# Redesigning a minibinder against an HAD-IA family hydrolase

The target is an HAD-IA family hydrolase from Rhodobacterales: MLKNVIFDFGNVLVRWEPYNALSDFFPSKSDMLAKFEEIEFFAWNTEQDRGRSWAEGFMWVADNHPNDADIFDAYYAKLQDAHRDPVEGMPNLVNELINSGVNVLGLTNAAEESFQAARTTVPQVDRMTDVLVSAREGLIKPSPEIFELCISRNELTASETLFVDDNKGNCEGAMAVGLKAHHFQNASTLTAQLIKEGLLTLA

The starting binder is: MDNRPPLSKKEVEELVNRWKKLVPKYQKKLAELEKKGEKGKKEYEELEEEFGKVSKFYFKLLYFALIYYLNN

The predicted pose of the binder on its target:
Amino acid sequence: MLKNVIFDFGNVLVRWEPYNALSDFFPSKSDMLAKFEEIEFFAWNTEQDRGRSWAEGFMWVADNHPNDADIFDAYYAKLQDAHRDPVEGMPNLVNELINSGVNVLGLTNAAEESFQAARTTVPQVDRMTDVLVSAREGLIKPSPEIFELCISRNELTASETLFVDDNKGNCEGAMAVGLKAHHFQNASTLTAQLIKEGLLTLA
Amino acid sequence: MDNRPPLSKKEVEELVNRWKKLVPKYQKKLAELEKKGEKGKKEYEELEEEFGKVSKFYFKLLYFALIYYLNN
């Protein structure tokens, strides 16, 4: 019997779309993604999510990709744009879970700055029992340590807890420490599972 | 809106030290290319643009640090 739900943020509660921050630099998202590969943007961002400060991250950029410093700077200046839109249906779903007495938590791979941008779009953060932010802990999904920390800090029973994430590797990491997992596609398929598990009732 | 957190005093000192080392390196490379008659050519102009971007970047970091400490 499930009692707890742990939500990812990026592309589960809030869309993460860097192109919204960088559309002035690139005529298309495809062009941006090609450039991101060239400048190691996703690897750089993973270290920010792990807790490297923005200053240290930008010093790395100056050392390794000095000609692209303006792209990294613009991304950070417009983090709100990259986290602009909630995922369809999820604000209502999270509110329904909380209103029904389900224990709702968050677990996000995010730099502190990215989390603050995301929470502006996800006001439900203020109603969650806890939100673990990878950068605050120096731990990152799918490593078992961040899942174990979430479980222990919140006194969760792993077998009574559903972890919801759009990243299959993160879901696999959660299951490895005993959590149940839902590989997120959309609010409708998640709602169906939550009803089946007895956490929501049919409207 | 830019929500970058403040730099520590230690981070500010590190930024200043890195800037002090970077400027002479760029200036030396540009001077070497100029000696070879490369001023106005592709390699020189690309390096000059790179130096400009890095310089603006460091000034922005130090400016945020200064504004934060002046206001707190």

All structures, and all verdicts on binding, are computed rather than measured.

1. Q: Does Tyr58 to Ile, in the binder's second helix, strengthen its hold on the target? A: No, predicted binding stays roughly where it was. Neither version can be placed reliably on the target, leaving no contacts to compare. The starting design remains the parent, the best so far and the base for further substitutions.

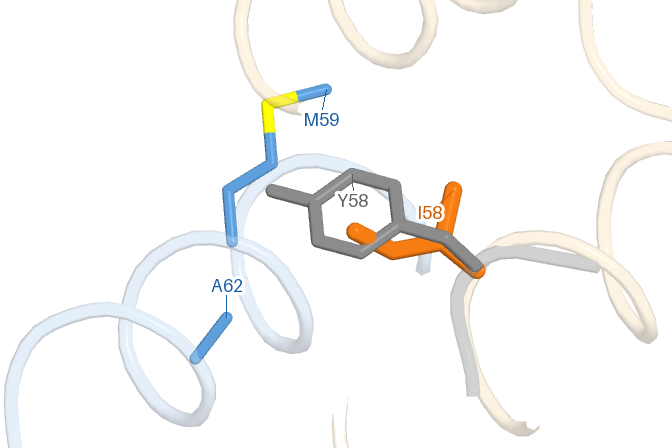
Tyr58 to Ile, with the old side chain gray, the new one orange, and target Met59 and Ala62 blue. Throughout, dashed lines are the polar contacts of just the one model drawn; a bond that most other predictions lack is treated as absent in the text.

2. Q: Might Asp2 to Asn make the design bind more poorly? A: Yes, poorer binding is expected. The binder's opening loop loses a negative charge, but with both poses uncertain, the cause is unclear.

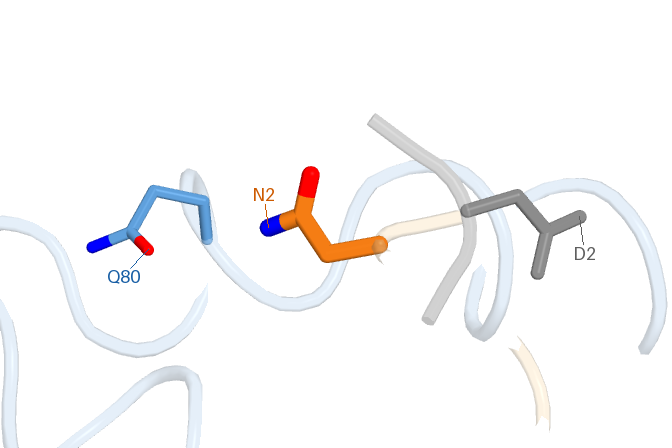
Asp2 to Asn near target Gln80, with the old binder overlaid on the new pose.

3. Q: How do Tyr26 to Phe and Lys53 to Leu rate as a pair? A: Harmful, by prediction. The first helix loses a hydroxyl and the second a positive charge. No dependable pose emerges to show which matters.

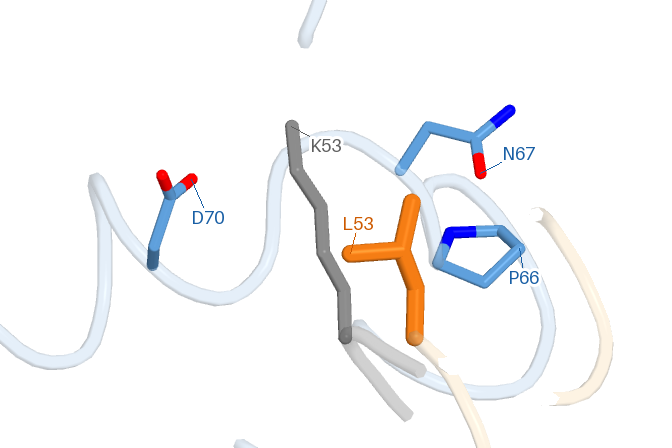
Lys53 to Leu beside target Pro66, Asn67 and Asp70.

4. Q: Do Arg4 to Trp and Glu50 to Tyr tighten the binder's grip? A: No, modelled binding gets weaker. Aromatic rings replace charges in the opening loop and second helix, yet docking remains unresolved. The starting design is still the parent.

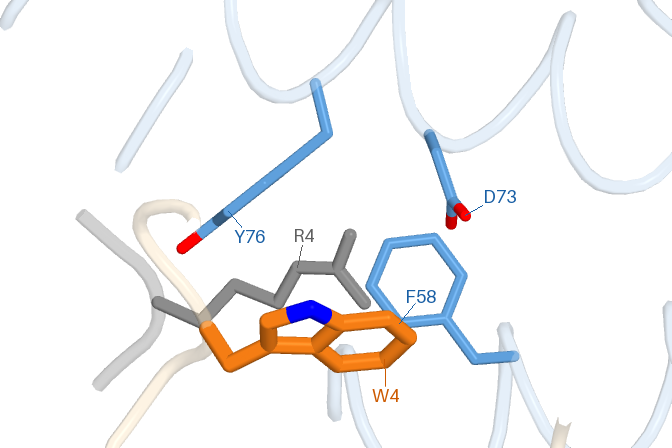
Arg4 to Trp near target Phe58, Asp73 and Tyr76, with the old binder overlaid on the new pose.

5. Q: Might Arg18 to Phe with Lys56 to Arg weaken binding? A: No; it is predicted to improve greatly. A clear pose appears, with Phe18 in the first helix resting against target Phe58, Met59, Ala62 and Asp63. Binder Arg56 makes no lasting contact, suggesting that the ring's fit to this largely nonpolar patch drives the gain, though neither substitution is tested alone. Both carry forward in the new parent.

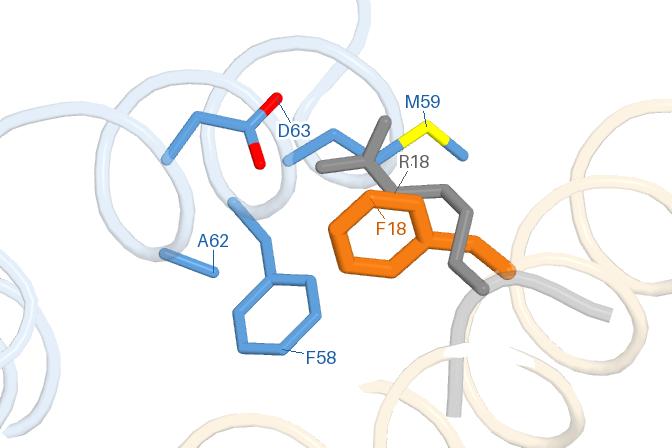
Arg18 to Phe beside target Phe58, Met59, Ala62 and Asp63.

6. Q: How should we rate Leu7 to Ile with Leu22 to Pro? A: Very harmful, the prediction says. In the parent, loop residue Leu7 leans on target Trp54, while Leu22 only grazes target Ala62. The new design has no reliable pose. Proline may disrupt the first helix, but its effect cannot be separated from isoleucine's.

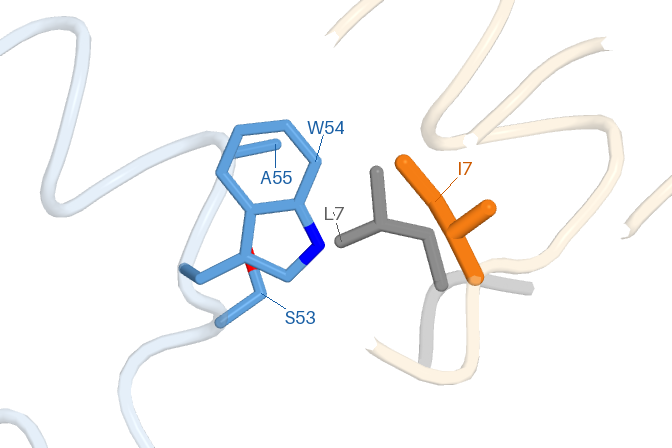
Leu7 to Ile near target Ser53, Trp54 and Ala55.

7. Q: Do Pro6 to Lys and Leu61 to Phe strengthen binding? A: No, computed binding is far weaker. Loop position 6 has no stable partner either way. On the second helix, Leu61 meets target Trp54 and Phe58, whereas Phe61 keeps only Trp54. Binder Lys60 also stops packing against target Asp73, so the larger ring may disturb the local fit.

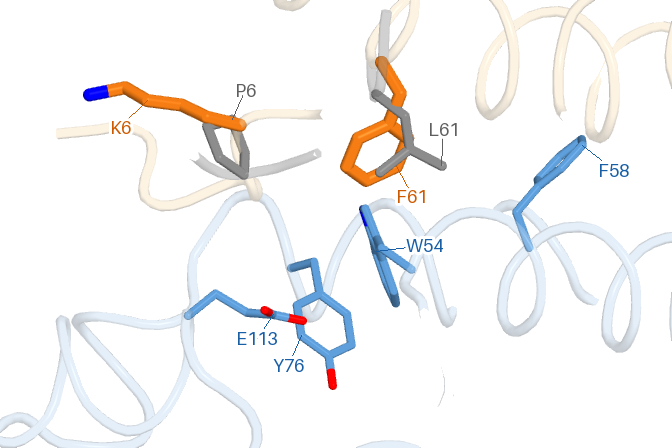
Leu61 to Phe and Pro6 to Lys, with target Trp54, Phe58, Tyr76 and Glu113.

8. Q: Might Met1 to Phe with Leu61 to Phe give a poorer binder? A: Yes, much poorer binding is expected. Neither residue at position 1 settles on the target. Phe61 now reaches target Ala55 and Tyr76 as well as Trp54 and Phe58, so the contacts do not explain the loss. Phe61 is the common suspect in these two designs, although neither isolates it.

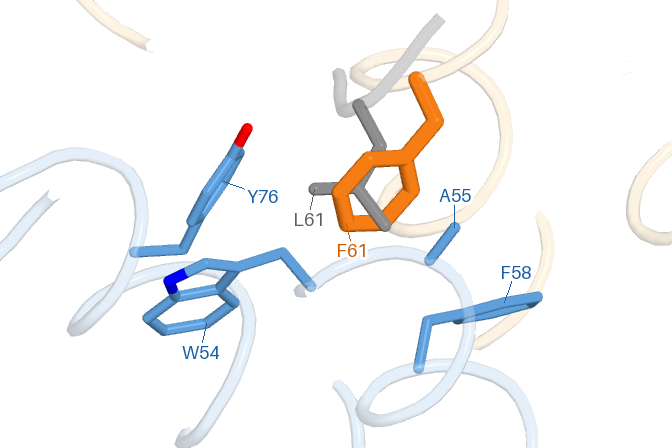
Leu61 to Phe among target Trp54, Ala55, Phe58 and Tyr76.

9. Q: How does Lys53 to Asp rate? A: It is predicted to be very harmful. Lys53, on the second helix, forms a salt bridge with target Asp70 and a hydrogen bond to the backbone of target Asn67. Aspartate merely brushes Asn67 and is plausibly repelled by Asp70. The binder shifts, gaining loop contacts with target Tyr76 and Ala77 but losing some packing against Trp54 and Phe58.

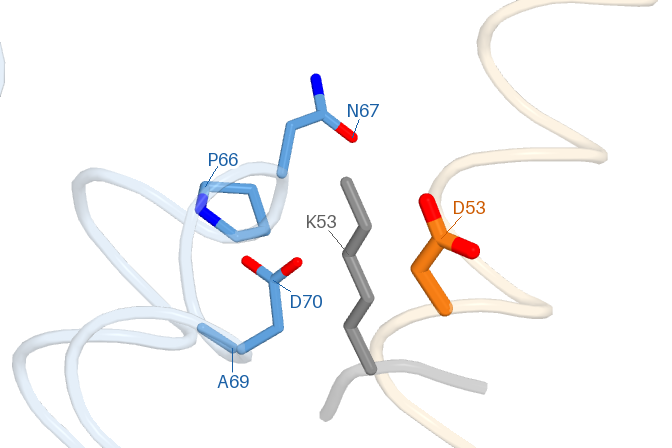
Lys53 to Asp near target Pro66, Asn67, Ala69 and Asp70.

10. Q: Do Glu50 to Asp and Leu61 to His improve the binder's hold? A: No, predicted binding falls sharply. The parent's Glu50 lies against target Pro66 and Asn67, and its Leu61 against Trp54 and Phe58; now the pose becomes uncertain. Shorter reach at 50, a polar ring at a hydrophobic contact, or both could be responsible.

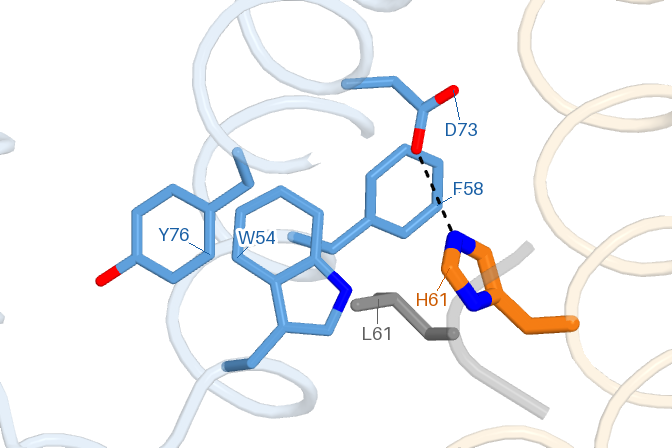
Leu61 to His among target Trp54, Phe58, Asp73 and Tyr76.

11. Q: Might the Lys53 to Arg variant bind more poorly? A: Yes, far poorer binding is expected. Arginine keeps the charge and hydrogen-bonds to target Asn67, but the salt bridge to Asp70 disappears. The pose moves, bringing binder Glu11 onto target Ala55 and taking binder Val54 off target Phe58. In this parent, side-chain shape seems to matter alongside charge.

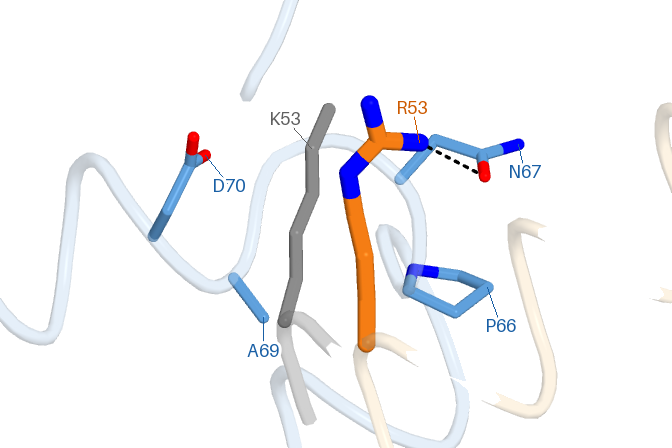
Lys53 to Arg near target Pro66, Asn67, Ala69 and Asp70.

12. Q: What is the verdict on Tyr26 to Val with Phe57 to Glu? A: Very harmful, as modelled. Binder Tyr26 only skims target Pro66, but Phe57 nestles against target Trp54, Phe58 and Asp73. The variant loses its defined pose. Putting a negative charge beside aromatics and an aspartate is the likelier culprit, though valine may contribute.

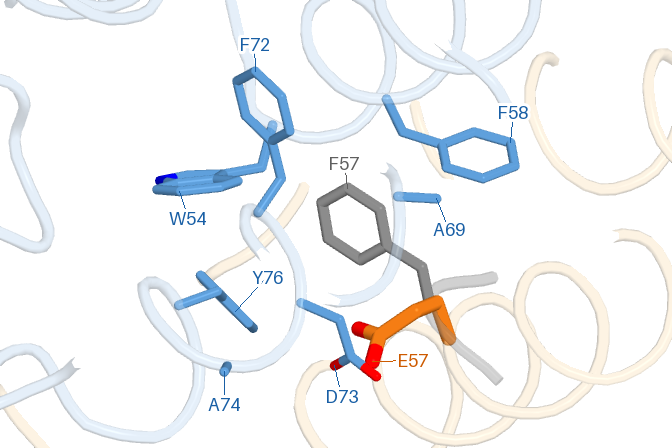
Phe57 to Glu, overlaid on the parent's pose, near target Trp54, Phe58 and Asp73.

13. Q: Do Leu15 to Phe and Phe64 to Trp strengthen binding? A: No, it is predicted to weaken greatly. Leu15, on the first helix, fits against target Ala55 and Phe58, while binder Phe64 has no consistent contact. With both enlarged, no trustworthy pose remains, perhaps through crowding. Design 5 is still the parent.

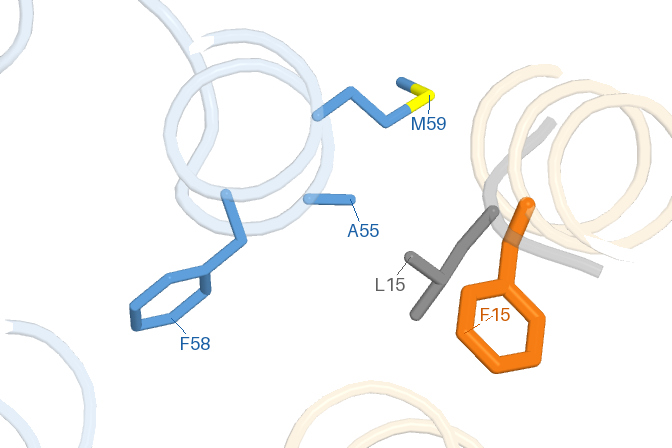
Leu15 to Phe beside target Ala55, Phe58 and Met59.

14. Q: Might Phe18 to His weaken binding? A: No; far better binding is expected. Histidine keeps the contact with target Met59, gives up Phe58 and Ala62, and hydrogen-bonds to Asp63. A compact polar ring seems to suit this boundary between nonpolar and acidic surface. The pose also shifts, which may contribute: binder Arg4 and Pro5 engage target Ala77 and Tyr76, while binder Leu7 leaves target Trp54 and Leu15 leaves Phe58. Binder Glu14 also escapes a close approach to the like-charged target Glu56. This becomes the parent.

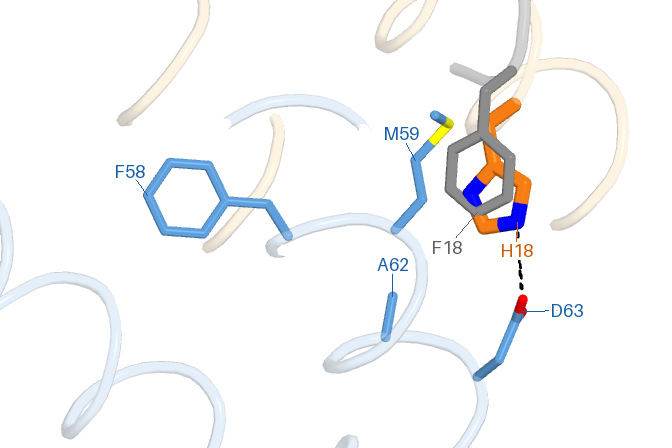
Phe18 to His beside target Phe58, Met59, Ala62 and Asp63.

15. Q: How do Glu14 to Tyr and His18 to Leu rate? A: Very harmful, by prediction. In the parent, Glu14 lightly touches target Ser53, Ala55, Glu56 and Met59. The variant cannot be placed reliably. Leucine cannot supply histidine's hydrogen bond to target Asp63, a plausible cause, although the bulky tyrosine may share the blame.

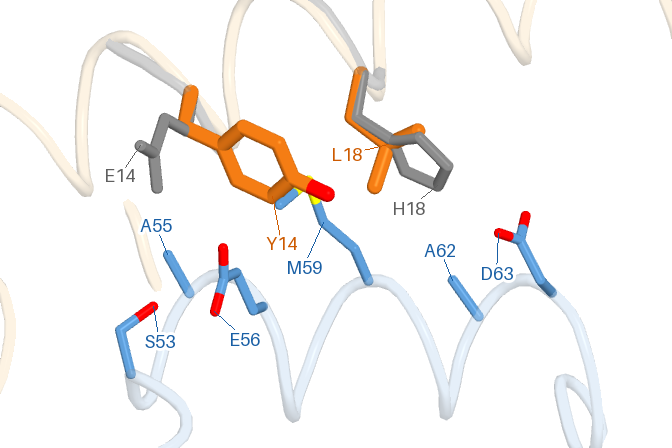
Glu14 to Tyr and His18 to Leu, overlaid on the parent's pose, near target Glu56, Met59 and Asp63.

The best overall is design 14, which combines Arg18 to His with Lys56 to Arg and is predicted to bind far better than the start: MDNRPPLSKKEVEELVNHWKKLVPKYQKKLAELEKKGEKGKKEYEELEEEFGKVSRFYFKLLYFALIYYLNN

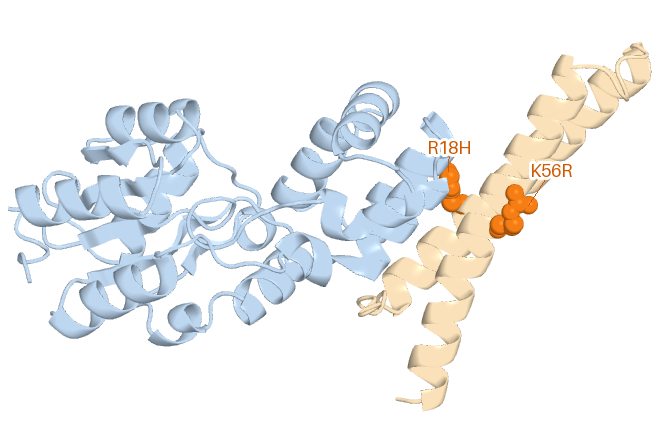
The final complex, with the target pale blue, the binder pale orange and side chains that differ from the start as orange spheres.

In this confidently modelled interface, the predictions favor a compact hydrogen-bonding ring at binder position 18, between target Met59 and Asp63. They also favor keeping the hydrophobic contacts: binder Phe57 and Leu61 on target Phe58, and Leu15 on target Ala55. Around these, binder Arg4 and Lys60 form salt bridges with target Asp73, Glu11 hydrogen-bonds to the target backbone at Trp54 and Ala55, and the opening loop follows target Tyr76 and Ala77. Lysine is preferred at binder position 53, beside target Asn67, although its salt bridge is absent from the final pose.

The predictions argue against Asp or Arg at binder position 53. Less certainly, since these substitutions came in pairs, they discourage rings at 15 and 61, an acid at 57, leucine at 18 and proline within the first helix.